The target was a YjcQ family protein from Morganellaceae.

Target sequence: MIDKFDRSLQRELLKLLYDLAPNTPEQQALNDFAEKFGSMDYLVANLQYLKGHGLIDTDFQSYIGGHVEVNTHKTKITSKGIDFLREDGGLSSVLNIQIIKIHSDTLSQLESFIIGSNMPEAEKMGLIAKLRELPASAIIHLTNELTVKAVLALPSALPLIQKYLAEMFR

Starting minibinder: QSLSSAERAMGSLVVLNLINVPFSPEEVERRVREIVREASDEQIRYMMDYARRREGERARRVYRLFEYYRRRR

This is the structural model for those sequences.
Amino acid sequence: MIDKFDRSLQRELLKLLYDLAPNTPEQQALNDFAEKFGSMDYLVANLQYLKGHGLIDTDFQSYIGGHVEVNTHKTKITSKGIDFLREDGGLSSVLNIQIIKIHSDTLSQLESFIIGSNMPEAEKMGLIAKLRELPASAIIHLTNELTVKAVLALPSALPLIQKYLAEMFR
Amino acid sequence: QSLSSAERAMGSLVVLNLINVPFSPEEVERRVREIVREASDEQIRYMMDYARRREGERARRVYRLFEYYRRRR
Repeated sequence: MIDKFDRSLQRELLKLLYDLAPNTPEQQALNDFAEKFGSMDYLVANLQYLKGHGLIDTDFQSYIGGHVEVNTHKTKITSKGIDFLREDGGLSSVLNIQIIKIHSDTLSQLESFIIGSNMPEAEKMGLIAKLRELPASAIIHLTNELTVKAVLALPSALPLIQKYLAEMFR
Repeated sequence: QSLSSAERAMGSLVVLNLINVPFSPEEVERRVREIVREASDEQIRYMMDYARRREGERARRVYRLFEYYRRRR
């Protein structure tokens, strides 16, 4: 095997931990994966890689002579690792898609409102540029404020947007 | 008269907020009642049409609430 970080083997390792949760693997199961990866050092490298991406929790023991061994009792899959294995991408992927769509739709309508307002084009573009820099939570919060205070009184909506943006980019 | 583009965008924002923010059913109803009290007939028609085109039970409920309060305006 020439790829030190074999994706297929990584997925098999995650599947083992998925099936075992909440229990942890026996040492022999990890030894078997060390043979598949080519060495214990390769297994450790892959566990470090998976831990670095937040897919597992694990810990390592260092010994005199420089070799490293896996703490099997601390080797478990995370919720991110579980979601990675699931067909739909799990709970976090479903939630992220919904947040992205809500944000995109809302931002599009805020921009359309500003474009349709009676103000100089340079001011419109400046406001739109600022809106595009905001995180989704801020866009949703602004929309809540608009719908509470002045949803249908268009003259009131624009000053509220301008005030909100001034506070956010102080 | 027909709605300006700014008026349509604001109507769309109102509907998106009612559908996507997890307000209680009672809060959604209160907001719809207030919107219908203040909105023009053209604005209400636009918001109802926008809600009808959105997917999901929350969108259908928002549409029915607009329909209910529009009649009682």

Every structure and binding outcome here was predicted by computation, and none was measured.

## Candidate 1: L13V and V14I

In the binder's first helix, Leu13 lay against the target's Thr106, Gln109 and Leu110, and Val14 against its Thr147 and Val151. Carrying L13V and V14I, the binder was predicted to be stronger, and it became the parent.

Val13 traded Thr106 for the target's Thr143, while Ile14 kept the same partners. The binder's Asn17 gained a hydrogen bond to Thr143, and its Met10 shifted from target Leu154 to Leu146. The shorter valine may have let the helix settle more snugly.

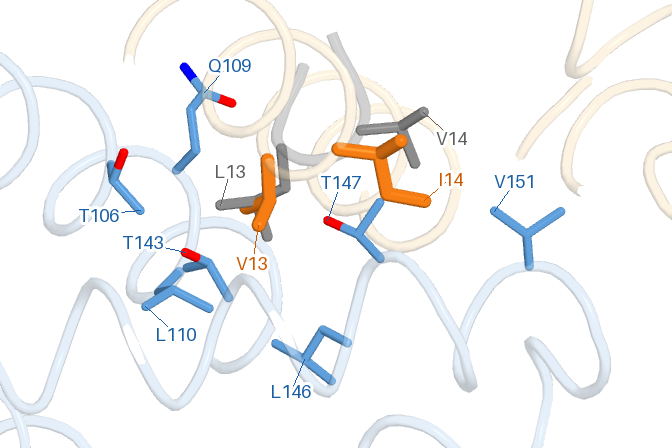
L13V and V14I near target Gln109, Thr143 and Thr147, with old side chains gray, new ones orange and target residues blue. Throughout, dashed lines are the polar contacts of just the one model drawn; a bond that most other predictions lack is treated as absent in the text.

## Candidate 2: M10F and V21L

The binder's Met10 rested on target Phe113 and Leu146, while Val21, in the loop after the first helix, grazed target Ile140 and Asn144. My guess from the prediction was that M10F with V21L greatly weakened binding.

The binder could not be placed reliably. A rigid ring may not have fitted where flexible methionine did, although Leu21 could also have been responsible.

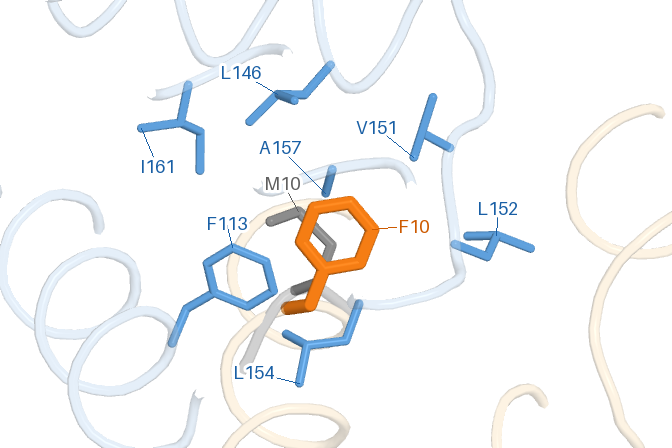
M10F near target Phe113 and Leu146.

## Candidate 3: N17D and E38D

The binder's Asn17 hydrogen-bonded to target Thr143, Asn144 and Thr147, and its second-helix Glu38 lay against target Val151 and Leu152. For N17D with E38D, the model expected binding to fall sharply.

Asp17 kept the threonine bonds but lost Asn144, and the shorter Asp38 made no lasting contact. Aspartate cannot donate hydrogen bonds as asparagine does, and its charge is costly to bury, so either mutation could have hurt.

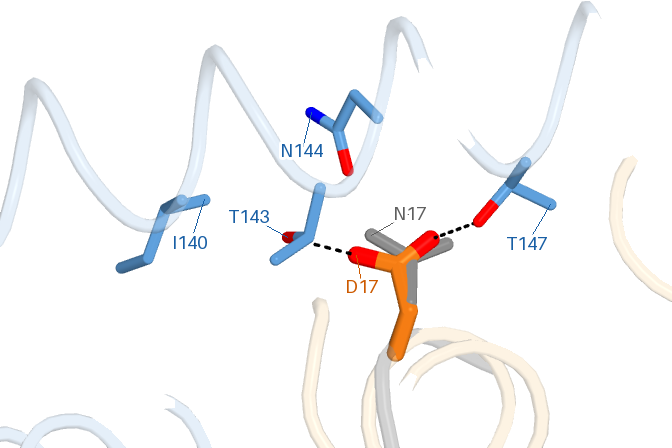
N17D near target Thr143, Asn144 and Thr147.

## Candidate 4: V13L and I35V

The binder's Val13 touched target Gln109, Leu110 and Thr143, and its second-helix Ile35 touched target Val151. With V13L and I35V, the binder was predicted to hold the target less avidly.

Leu13 regained Thr106 but lost Thr143, and Val35 had no stable partner. The binder's Met10 swung back from Leu146 to Leu154, suggesting that leucine undid the earlier reseating.

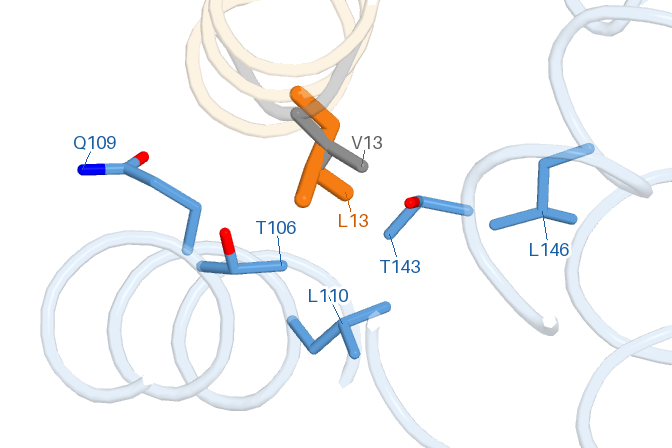
V13L near target Thr106, Leu110 and Thr143.

## Candidate 5: V13L and N20Y

Here the same Val13 changed together with the binder's Asn20, which met target Ile102 at the end of the first helix. Carrying V13L and N20Y, the binder was probably weaker than the parent, according to the model.

Tyr20 found no new partner. Leu13 kept Thr143 this time, but the binder's Asn17 lost its hydrogen bond there, and Met10 again left Leu146. The repetition pointed toward leucine being a poor fit at position 13.

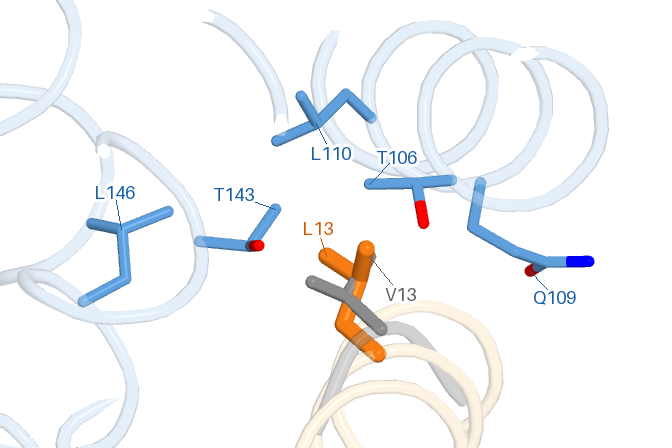
V13L near target Gln109, Thr143 and Leu146.

## Candidate 6: M10L and V13I

The binder's Met10 contacted target Phe113 and Leu146, beside Val13 on target Gln109, Leu110 and Thr143. My reading of the prediction was that M10L with V13I left binding about unchanged, so the parent stayed.

Leu10 kept Phe113 and exchanged Leu146 for target Leu152, Ala153 and Ala157. Ile13 preserved valine's contacts. Isoleucine, like valine, branches next to the backbone, so shape may have mattered more than size here.

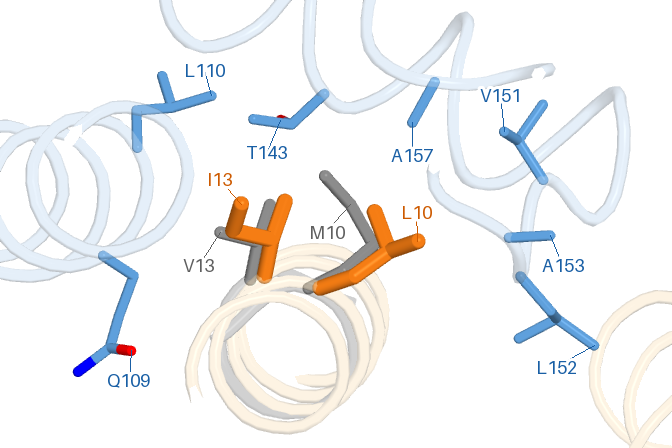
M10L and V13I near target Leu110, Thr143, Leu152 and Ala157.

## Candidate 7: A9L and L16M

Along the binder's first helix, Ala9 sat against target Ser112 and Phe113, and Leu16 against target Asp105. For A9L with L16M, the model expected binding to drop steeply.

No trustworthy complex emerged. Alanine often occupies spots where helices approach closely, so leucine may have wedged them apart, but the effect of Met16 could not be separated.

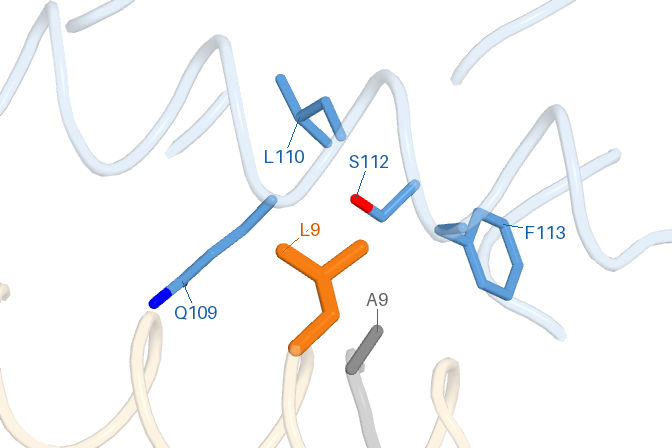
A9L near target Ser112 and Phe113.

## Candidate 8: R31K and A39G

The binder's Arg31, in the second helix, leaned on target Val148, and its loop residue Ala39 brushed target Val151. With R31K and A39G, the binder was expected to bind much as before, and neither mutation was kept.

Lys31 only skimmed target Thr147 and Val148, and Gly39 had no consistent contact. Lysine retained the positive charge, and the lost packing was apparently peripheral.

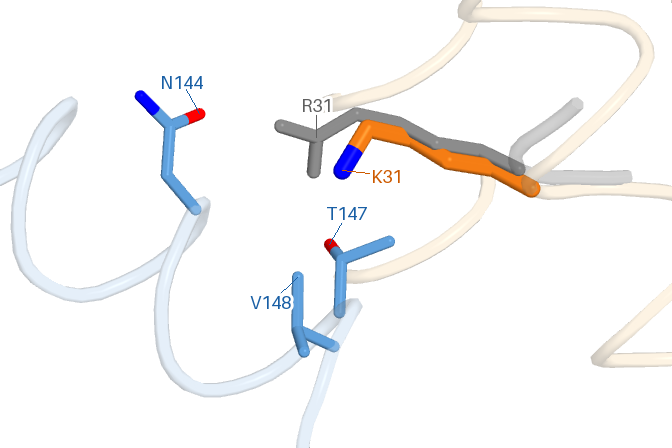
R31K near target Thr147 and Val148.

## Candidate 9: M10L and G11A

The binder's Met10 lay on target Phe113 and Leu146, whereas neighbouring Gly11 had no regular partner. Carrying M10L and G11A, the binder was modelled as stronger, and it became the parent.

Leu10 nestled among the target's hydrophobic Phe113, Leu152 and Ala157. Ala11 made no lasting contact either, but alanine favors a helix more than glycine does and may have steadied it. Since M10L had been neutral alongside V13I, the credit remained shared.

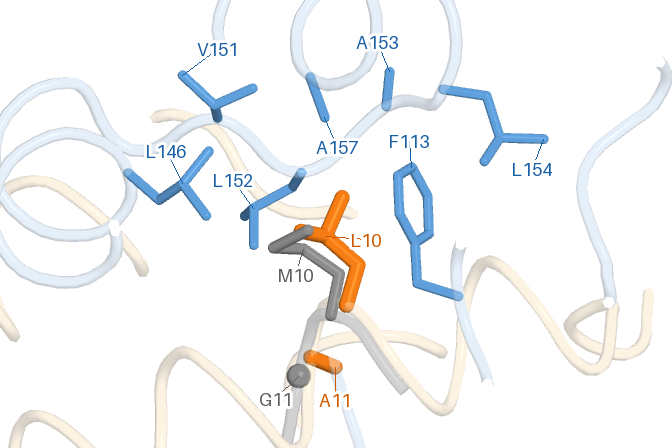
M10L and G11A, with target Phe113, Leu152 and Ala157.

## Candidate 10: A9G and E38L

The binder's Ala9 met target Ser112 and Phe113, and its Glu38 now just reached target Ala150. I took the prediction to mean that A9G with E38L severely weakened binding.

Gly9 only brushed target Gln109 and Phe113, and Leu38 skimmed Ala150 and Leu152. A new hydrogen bond from binder Ser12 to Gln109 did not compensate. Glycine probably cost both packing and helix stability, and losing Glu38 may have contributed.

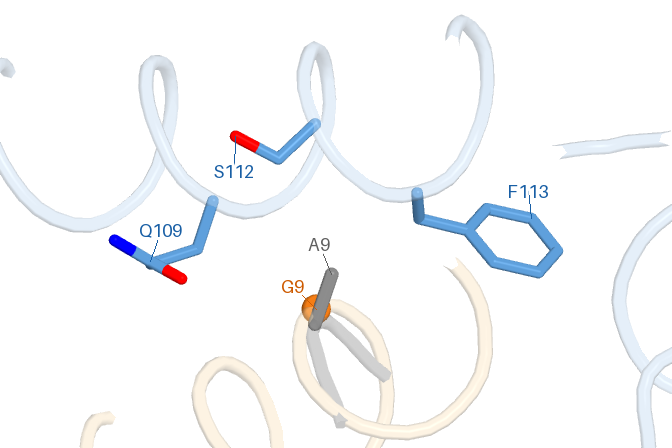
A9G near target Gln109, Ser112 and Phe113.

## Candidate 11: L16Y and Y50L

The binder's Leu16 rested against target Asp105, while Tyr50, in its third helix, grazed target Gln109. For L16Y with Y50L, the model expected binding to fall a long way.

The binder's position became uncertain, leaving no contacts to interpret. Tyrosine might have crowded the target helix, or replacing Tyr50 might have disturbed the binder's fold.

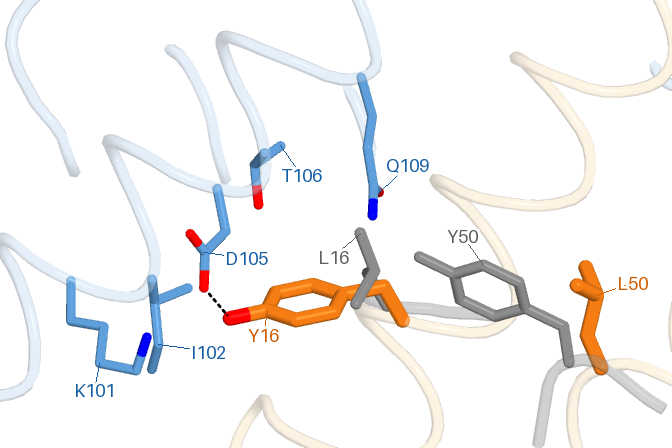
L16Y and Y50L near target Asp105 and Gln109.

## Candidate 12: L16Q and E38L

Again the binder's Leu16, on target Asp105, changed, this time with Glu38, which lightly touched target Ala150. With L16Q and E38L, the binder was predicted to bind far less avidly.

Gln16 kept Asp105 and added a hydrogen bond to target Thr106. Leu38 made only glancing contacts, and binder Arg31 lost target Thr147, as in candidate 10. The contacts did not explain so large a decline, and every replacement of Leu16 or Glu38 had come with another mutation.

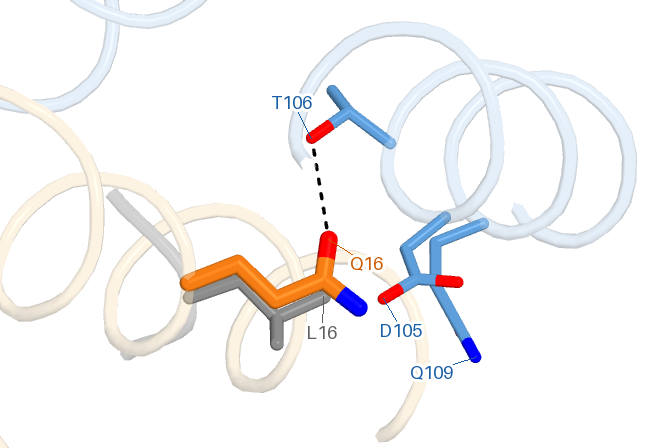
L16Q near target Asp105 and Thr106.

## Candidate 13: A6L and I14A

Early in the binder's first helix, Ala6 fitted against target Phe113, Gly116 and Leu154, and further along Ile14 touched target Leu152. Carrying A6L and I14A, the binder was computed to be much weaker than the parent.

The model found no dependable arrangement. Gly116 lets a partner come very close, so leucine plausibly collided there, while Ala14 may have left a hydrophobic gap.

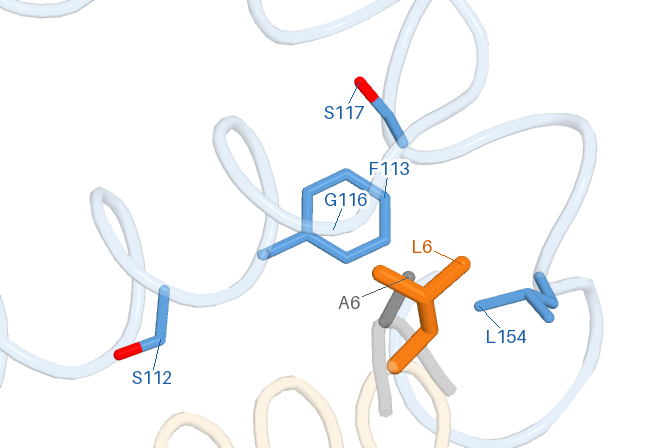
A6L near target Phe113, Gly116 and Leu154.

## Candidate 14: I14V and V21S

The binder's Ile14 contacted target Leu152, and its Val21 lay loosely beside target Ile140 and Asn144. My guess from the model was that I14V with V21S left binding essentially unchanged, and the parent was retained.

Val14 kept Leu152 and added target Thr147, while Ser21 only grazed Asn144. Either branched residue seemed adequate at position 14, hinting that candidate 1 owed more to L13V.

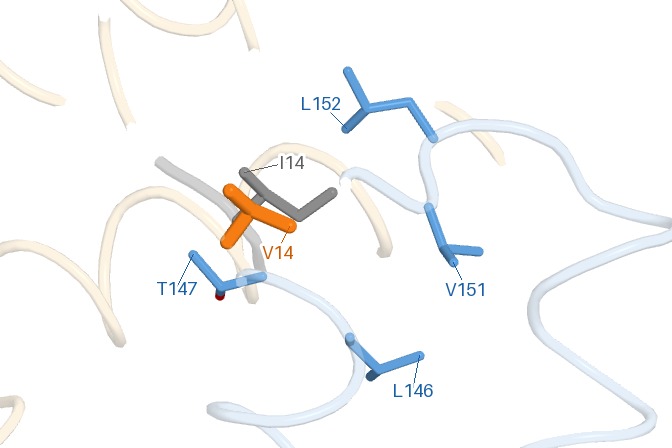
I14V near target Thr147 and Leu152.

## Candidate 15: F23K and I35V

The binder's loop residue Phe23 lay against target Asn144, and its Ile35 against target Ala150. For F23K with I35V, the model expected binding to rise, and both mutations were kept.

Lys23 hydrogen-bonded to Asn144, a polar partner that probably suited it better than a hydrophobic ring. Val35 made only light contacts, but binder Arg31 gained a hydrogen bond to the backbone of target Val148, and binder Glu7 reached target Leu154. Neither mutation was tested alone.

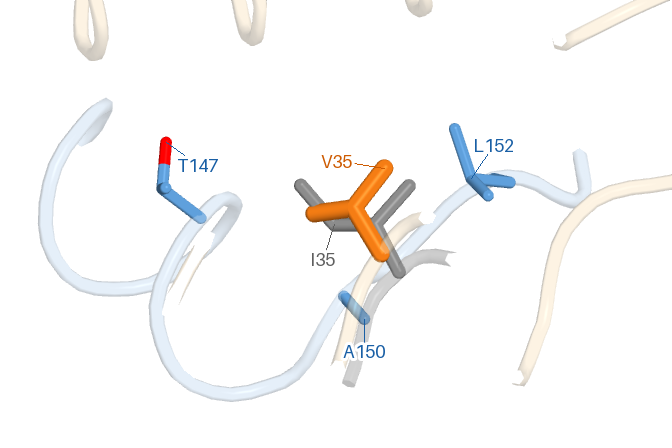
I35V near target Thr147, Ala150 and Leu152.

## What the target favored

Candidate 15 was the best design overall, combining M10L, G11A, L13V, V14I, F23K and I35V. It was predicted to bind far better than the starting design, with a confidently modelled interface.

Final sequence: QSLSSAERALASVIVLNLINVPKSPEEVERRVREVVREASDEQIRYMMDYARRREGERARRVYRLFEYYRRRR

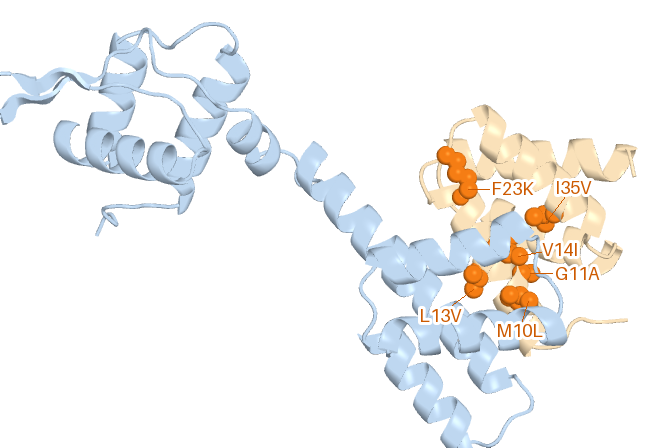
The final complex, with the target pale blue, the binder pale orange and side chains that differ from the start as orange spheres.

The binder's first helix carried most of the interface. The predictions favored small alanines at 6 and 9 against the target's Phe113, leucine at 10 in the hydrophobic patch around target Leu152, and valine or isoleucine at 13 and 14, steadied perhaps by Ala11. They also favored Leu16 beside target Asp105 and a neutral amide at 17 bonding to target Thr143, Asn144 and Thr147. Around this core, the binder's Lys23, Arg31 and Gln43 supplied hydrogen bonds, and its Arg54 formed a salt bridge with Asp105.

The predictions disfavored designs with bulk at binder positions 6 or 9, glycine at 9, a ring at 10, leucine at 13, alanine at 14, aspartate at 17, or the tested replacements for Leu16 and Glu38. Because mutations always came in pairs, each warning remained an inference.